The target was a member of the DUF1798 protein family from Bacillales, possibly one domain of the full protein. Its binding site combined exposed aromatic and aliphatic side chains on helices with polar neighbours and adjoining loops.

Target sequence: MTLYQQTTALLEVCEGCLTRFFTMREQAAVPDFFTDVKPFADEWQPQVNDWAQAATAWLADHPQKYMHAVQIESAKEGLNQVIVQSFYKETSKKRFTDTVFAARYTLNSLQKLLEVQ

Starting minibinder, 67 residues: GIDELVEELEKELPTNARILLQAFIMQYEKGYKTNEDAEIFRKWLKGEAGSEETEEKIDRLIDLMLQ

All structures and binding effects described here were predicted by computation, not measured in a laboratory. Each step introduced mutations into the template, the best design up to that point, and was compared with it.

## Step 1: positions 24 and 27

F24Y and Q27R, both in binder helix 2, came out far behind in the prediction. Phe24 had rested on target Phe33 and Phe34, while Gln27 had hydrogen-bonded to target Tyr88 and the backbone of target Pro31. The variant could not be placed reliably. An added hydroxyl may have suited the aromatic patch poorly, and arginine's side chain cannot accept hydrogen bonds as glutamine's can.

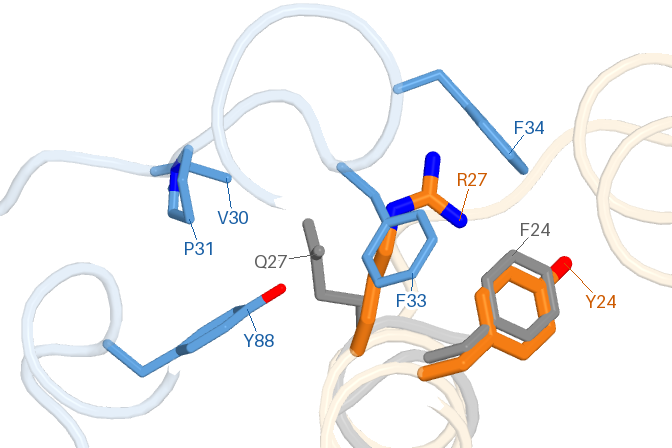
Q27R and F24Y near target Pro31, Phe33, Phe34 and Tyr88, with old side chains gray, new ones orange and target residues blue. Throughout, dashed lines are the polar contacts of just the one model drawn; the discussion ignores those that don't recur across predictions.

## Step 2: positions 18, 23 and 32

R18K, A23D and Y32F gave a large predicted loss, with no dependable binding arrangement. In the template, Arg18 formed a salt bridge with target Glu77, Ala23 lay against target Tyr88, and the loop residue Tyr32 touched target Val30. Aspartate was a plausible culprit, since it put a charge where a methyl group had met a ring.

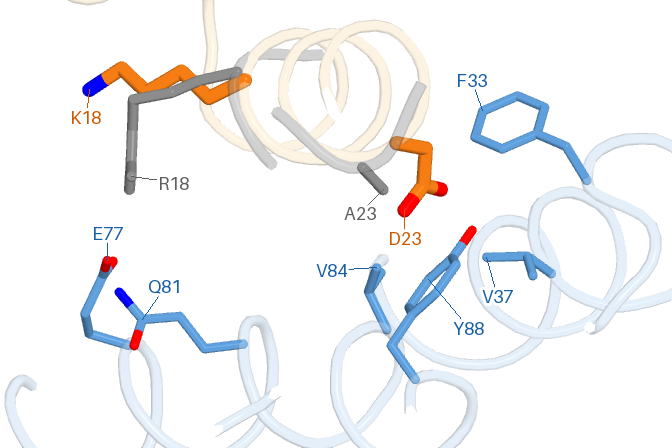
A23D and R18K, overlaid on the template's pose, near target Glu77, Val84 and Tyr88.

## Step 3: positions 19, 20, 24 and 32

With I19H, L20F, F24Q and Y32L, computed binding went down sharply. Binder Ile19 had packed against target Asn80, Gln81 and Val84, and binder Leu20 against target Phe33, Lys38 and Ala41. Rigid rings in place of these aliphatic groups, along with the loss of binder Phe24, may explain why no convincing complex emerged.

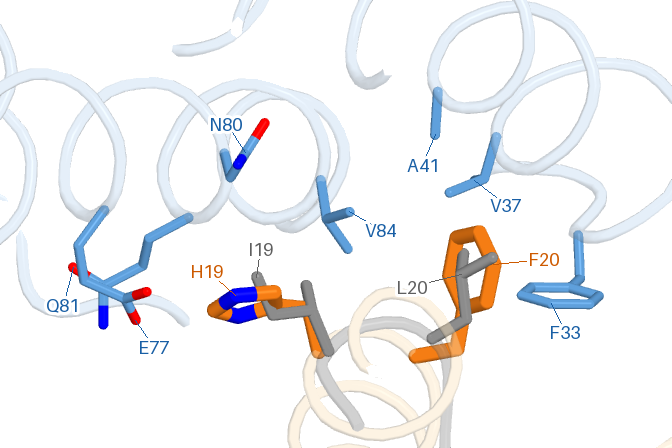
L20F and I19H among target Phe33, Ala41, Asn80, Gln81 and Val84.

## Step 4: positions 27, 37 and 40

Q27D, D37L and I40M were predicted to be very damaging, and the pose became uncertain. In binder helix 3, Ile40 had leaned on target Phe34, which Asp37 only grazed. At position 27, aspartate was shorter than glutamine and lacked its donor group, so it probably could not bond to the carbonyl of target Pro31.

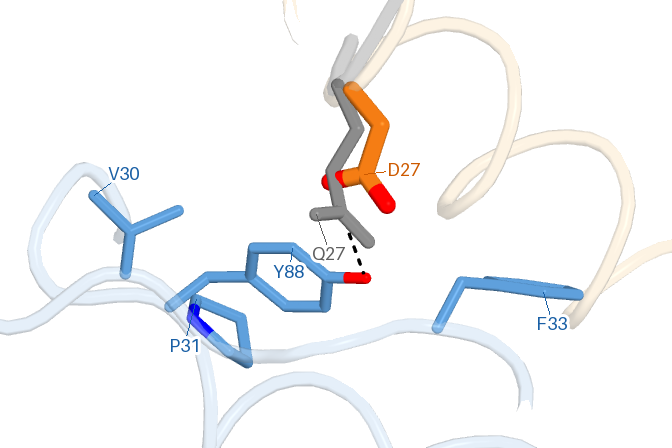
Q27D beside target Val30, Pro31, Phe33 and Tyr88.

## Step 5: positions 38, 40 and 55

A38K, I40R and E55K produced a large predicted gain and entered the template. Arg40, like the isoleucine before it, packed on target Phe34; arginine can offer a ring both a hydrocarbon stem and a flat cation. Binder positions 38 and 55, in helices 3 and 4, made no lasting target contact before or after. Binder Lys30 newly packed against target Glu90. The added positive charge may have helped near this acidic residue, but no mutation could be credited alone.

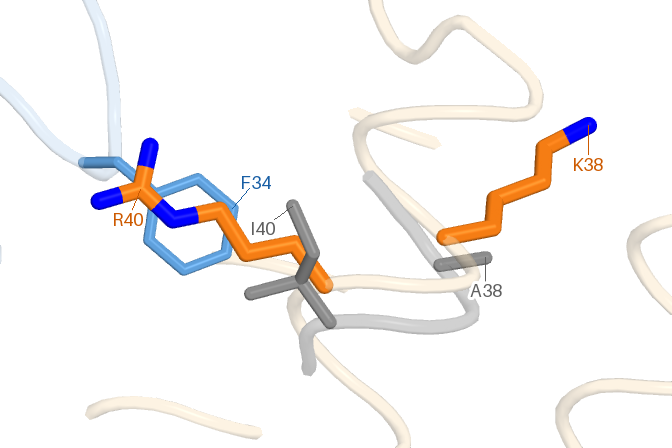
I40R and A38K with target Phe34.

## Step 6: positions 20, 23 and 24

Under L20Q, A23T and F24V, computed binding fell steeply, leaving no trustworthy pose. All three lay on the face of binder helix 2 that had covered target Phe33 and Tyr88. A polar amide, a branched alcohol and a smaller hydrophobe presumably matched these rings less well.

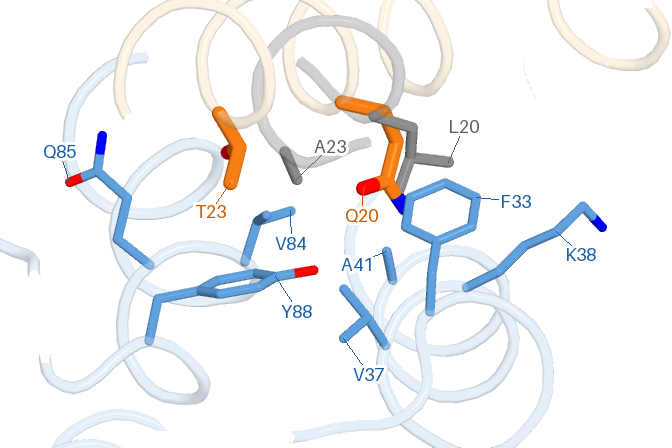
L20Q and A23T near target Phe33, Lys38, Ala41 and Tyr88.

## Step 7: positions 16 and 33

N16M and K33V came out far ahead in the prediction, and both were carried forward. Binder Asn16, in helix 2, had only brushed target Gln45, whereas Met16 packed against both Gln45 and Asn80 of the target. In the binder loop, Val33 gave up the lysine's faint touch on target Phe33. Methionine's longer, flexible reach was the more visible explanation, although it was not tested alone.

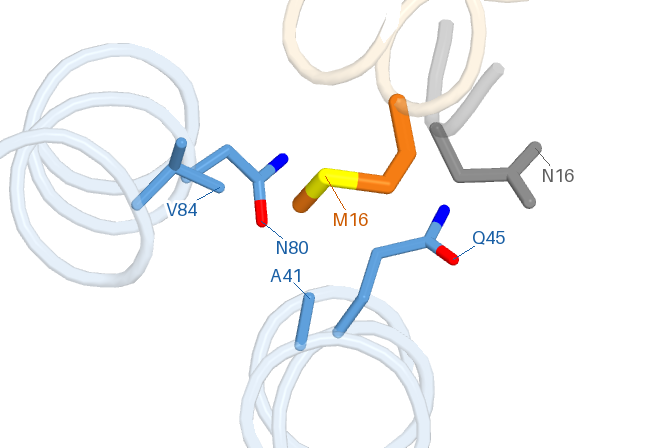
N16M among target Ala41, Gln45, Asn80 and Val84.

## Step 8: positions 30, 32 and 41

K30L, Y32M and F41M brought a predicted loss. Each position kept its target partners: Leu30 met Glu90, Met32 met Val30, and Met41, in helix 3, met Phe33 and Phe34. The contacts therefore did not explain the decline, though a favourable charge and two aromatic rings had gone.

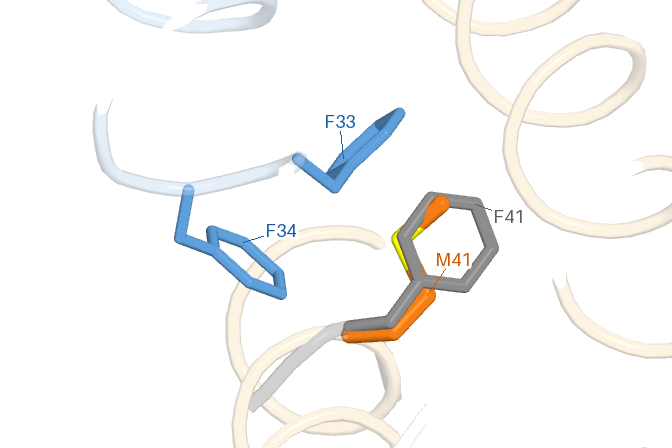
F41M against target Phe33 and Phe34.

## Step 9: positions 19, 24, 30 and 40

The combination of I19M, F24K, K30R and R40N was predicted to be severely damaging. No reliable complex was found. Lysine put a charge where binder Phe24 had met target Phe33, and asparagine offered target Phe34 less surface than arginine had; either could have contributed.

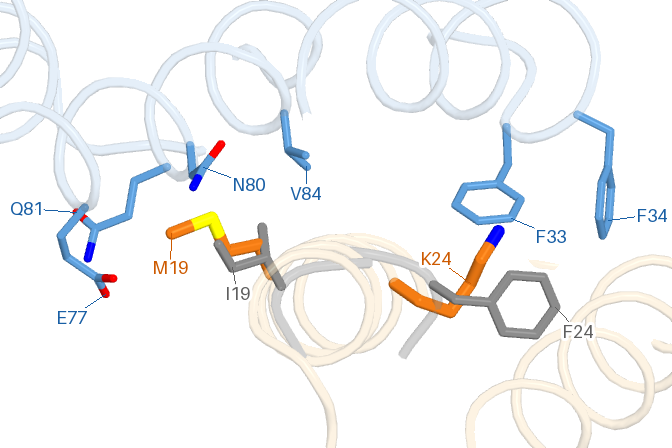
I19M and F24K near target Phe33, Phe34, Asn80, Gln81 and Val84.

## Step 10: positions 24 and 40

F24R with R40K came out well behind in the prediction. Arg24 still touched target Phe33, and Lys40 still touched target Phe34. Contact alone was evidently insufficient: the neutral ring and the flat guanidinium group probably suited these phenylalanines better than their replacements did.

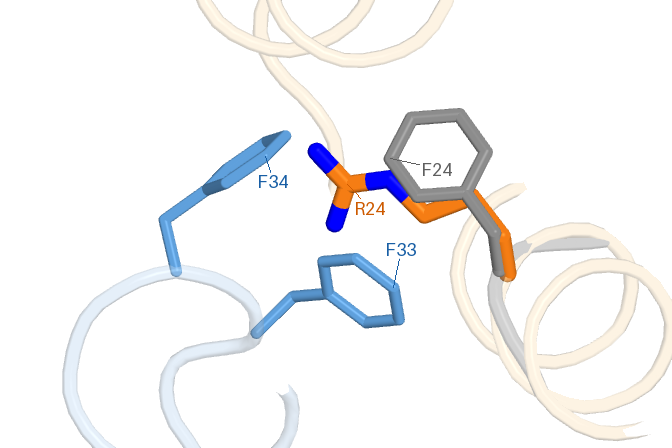
F24R beside target Phe33 and Phe34.

## Step 11: positions 16, 24 and 26

After M16N, F24Y and M26K, computed binding went down markedly. Asn16 reached target Gln45 but no longer Asn80, while Tyr24 stayed on target Phe33. Binder Met26, in helix 2, had packed against target Tyr88 and Glu90; lysine held neither, despite its complementary charge. This suggested a need for nonpolar packing at position 26.

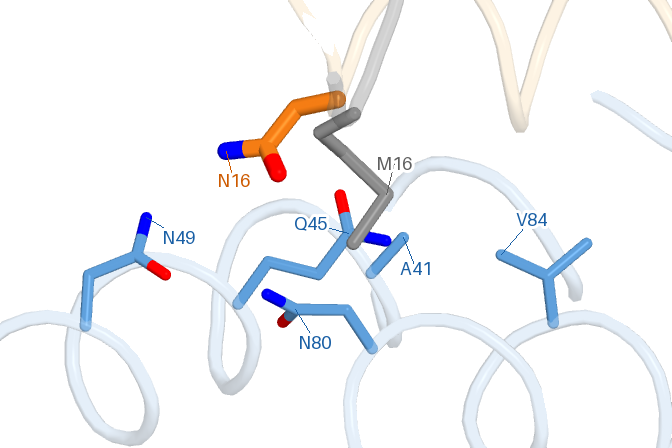
M16N among target Gln45, Asn49 and Asn80.

## Step 12: positions 16, 19 and 27

M16N, I19T and Q27F led to a predicted loss. Asn16 hydrogen-bonded to target Asn49, and Thr19 left its former partners for target Gln45. Phe27 packed on target Pro31, Phe33, Val37 and Tyr88 but sacrificed the glutamine's hydrogen bonds. Binder Lys30 and Tyr32 gained contacts, while Leu20, Ala23 and Met26 of the binder lost some. Helix 2 appeared to have shifted, and the new packing did not compensate.

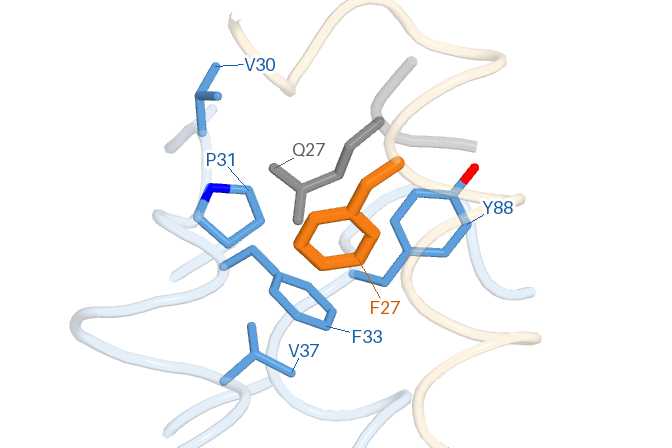
Q27F surrounded by target Pro31, Phe33, Val37 and Tyr88.

## Step 13: positions 23, 30 and 40

For A23I, K30Q and R40K, the predicted loss was large and the binding mode unresolved. Binder Ala23 had now been exchanged for charged, polar and hydrophobic residues, always with other mutations and always with this result. All were larger, suggesting little room beside target Tyr88.

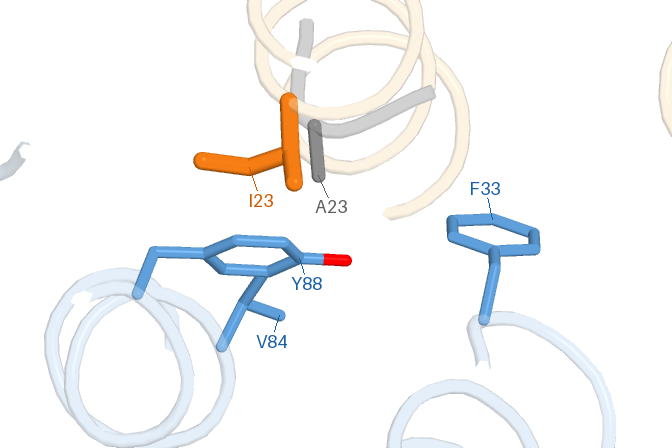
A23I near target Phe33, Val84 and Tyr88.

## Step 14: positions 30, 32 and 40

K30V, Y32H and R40A lowered computed binding greatly. Val30 lost the lysine's contact with target Glu90, while His32 remained on target Val30 and Ala40 on target Phe34. Binder Gln27 gained packing and a backbone hydrogen bond with target Phe33, but this apparently could not offset the removal of two long, basic side chains.

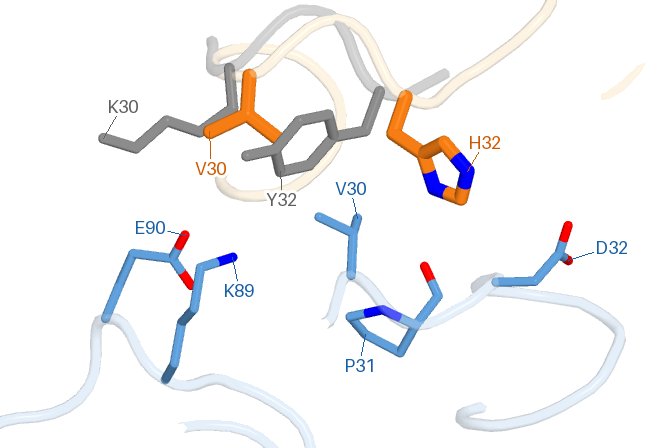
Y32H and K30V near target Val30, Pro31 and Glu90.

## Step 15: positions 18, 22, 26 and 32

R18A, Q22E, M26L and Y32H were predicted to be advantageous, and the variant became the template. Ala18 abandoned the salt bridge to target Glu77, which was thus dispensable here, and binder position 22 stayed without steady contact. Leu26 preserved packing on target Tyr88 and Glu90, as His32 did on target Val30. The contacts left the gain unexplained, though leucine may have filled the methionine's place with less flexibility to lose. Y32H alone now seemed an unlikely cause of the preceding loss.

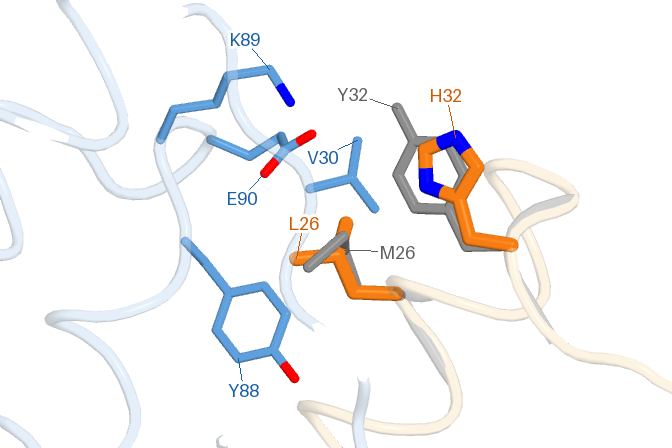
M26L and Y32H near target Val30, Tyr88 and Glu90.

## Step 16: positions 24, 26, 27 and 41

F24A, L26I, Q27H and F41K finished far behind in the prediction. Ile26 lost target Tyr88 and Glu90, perhaps because it branches closer to the backbone than leucine. His27 kept the hydrogen bond to target Tyr88 but not that to Pro31. Ala24 and Lys41 retained their aromatic partners without rings of their own. Binder Trp44 gained contact with target Phe33, while binder Asp37 lost target Phe34.

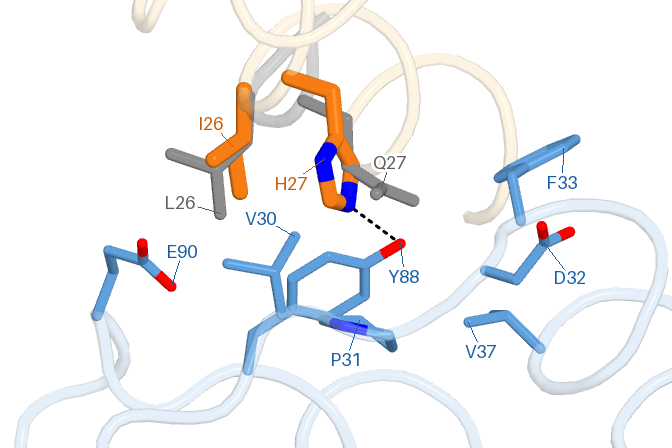
Q27H and L26I near target Pro31, Phe33, Tyr88 and Glu90.

## Step 17: positions 24, 26 and 41

F24K, L26T and F41N caused a large predicted loss, and no credible pose remained. Charged or polar groups replaced hydrophobes that had covered target Phe33, Phe34 and Tyr88, plausibly removing much of the drive to associate.

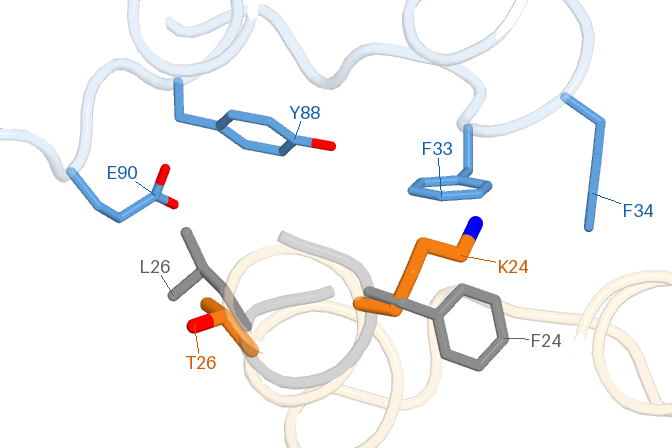
L26T and F24K, overlaid on the template's pose, near target Phe33, Phe34, Tyr88 and Glu90.

## What the predictions favored

The best design came from step 15 and combined the mutations of steps 5, 7 and 15. It came out far ahead of the start in the prediction, with a confidently modelled interface.

Final sequence: GIDELVEELEKELPTMAAILLEAFILQYEKGHVTNEDKERFRKWLKGEAGSEETKEKIDRLIDLMLQ

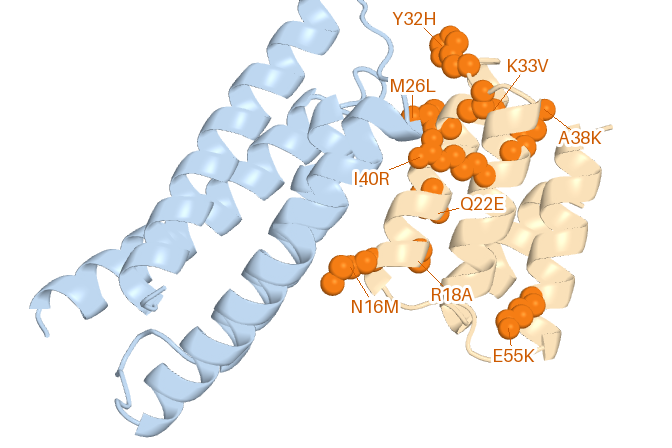
The whole final complex, with the target pale blue, the binder pale orange and side chains differing from the start as orange spheres.

Because mutations always came in groups, the preferences at single positions remained inferences. The predictions favored a hydrophobic face on binder helix 2: Met16 at target Gln45, Ile19 at target Asn80, Gln81 and Val84, and Leu20 and Phe24 at target Phe33. Around target Tyr88, they favored a small Ala23, a nonpolar Leu26, and Gln27, whose amide also bonded to the backbone of target Pro31.

Binder Lys30 suited target Glu90, and histidine or tyrosine at binder position 32 suited target Val30. From helix 3, Arg40 and Phe41 covered target Phe34, and Trp44 rested on target Lys38. Designs fared worse in the predictions when they enlarged position 23, replaced Phe24 or Phe41, put a charged or beta-branched residue at 26, or exchanged Gln27, Lys30 or Arg40, even for a close chemical relative.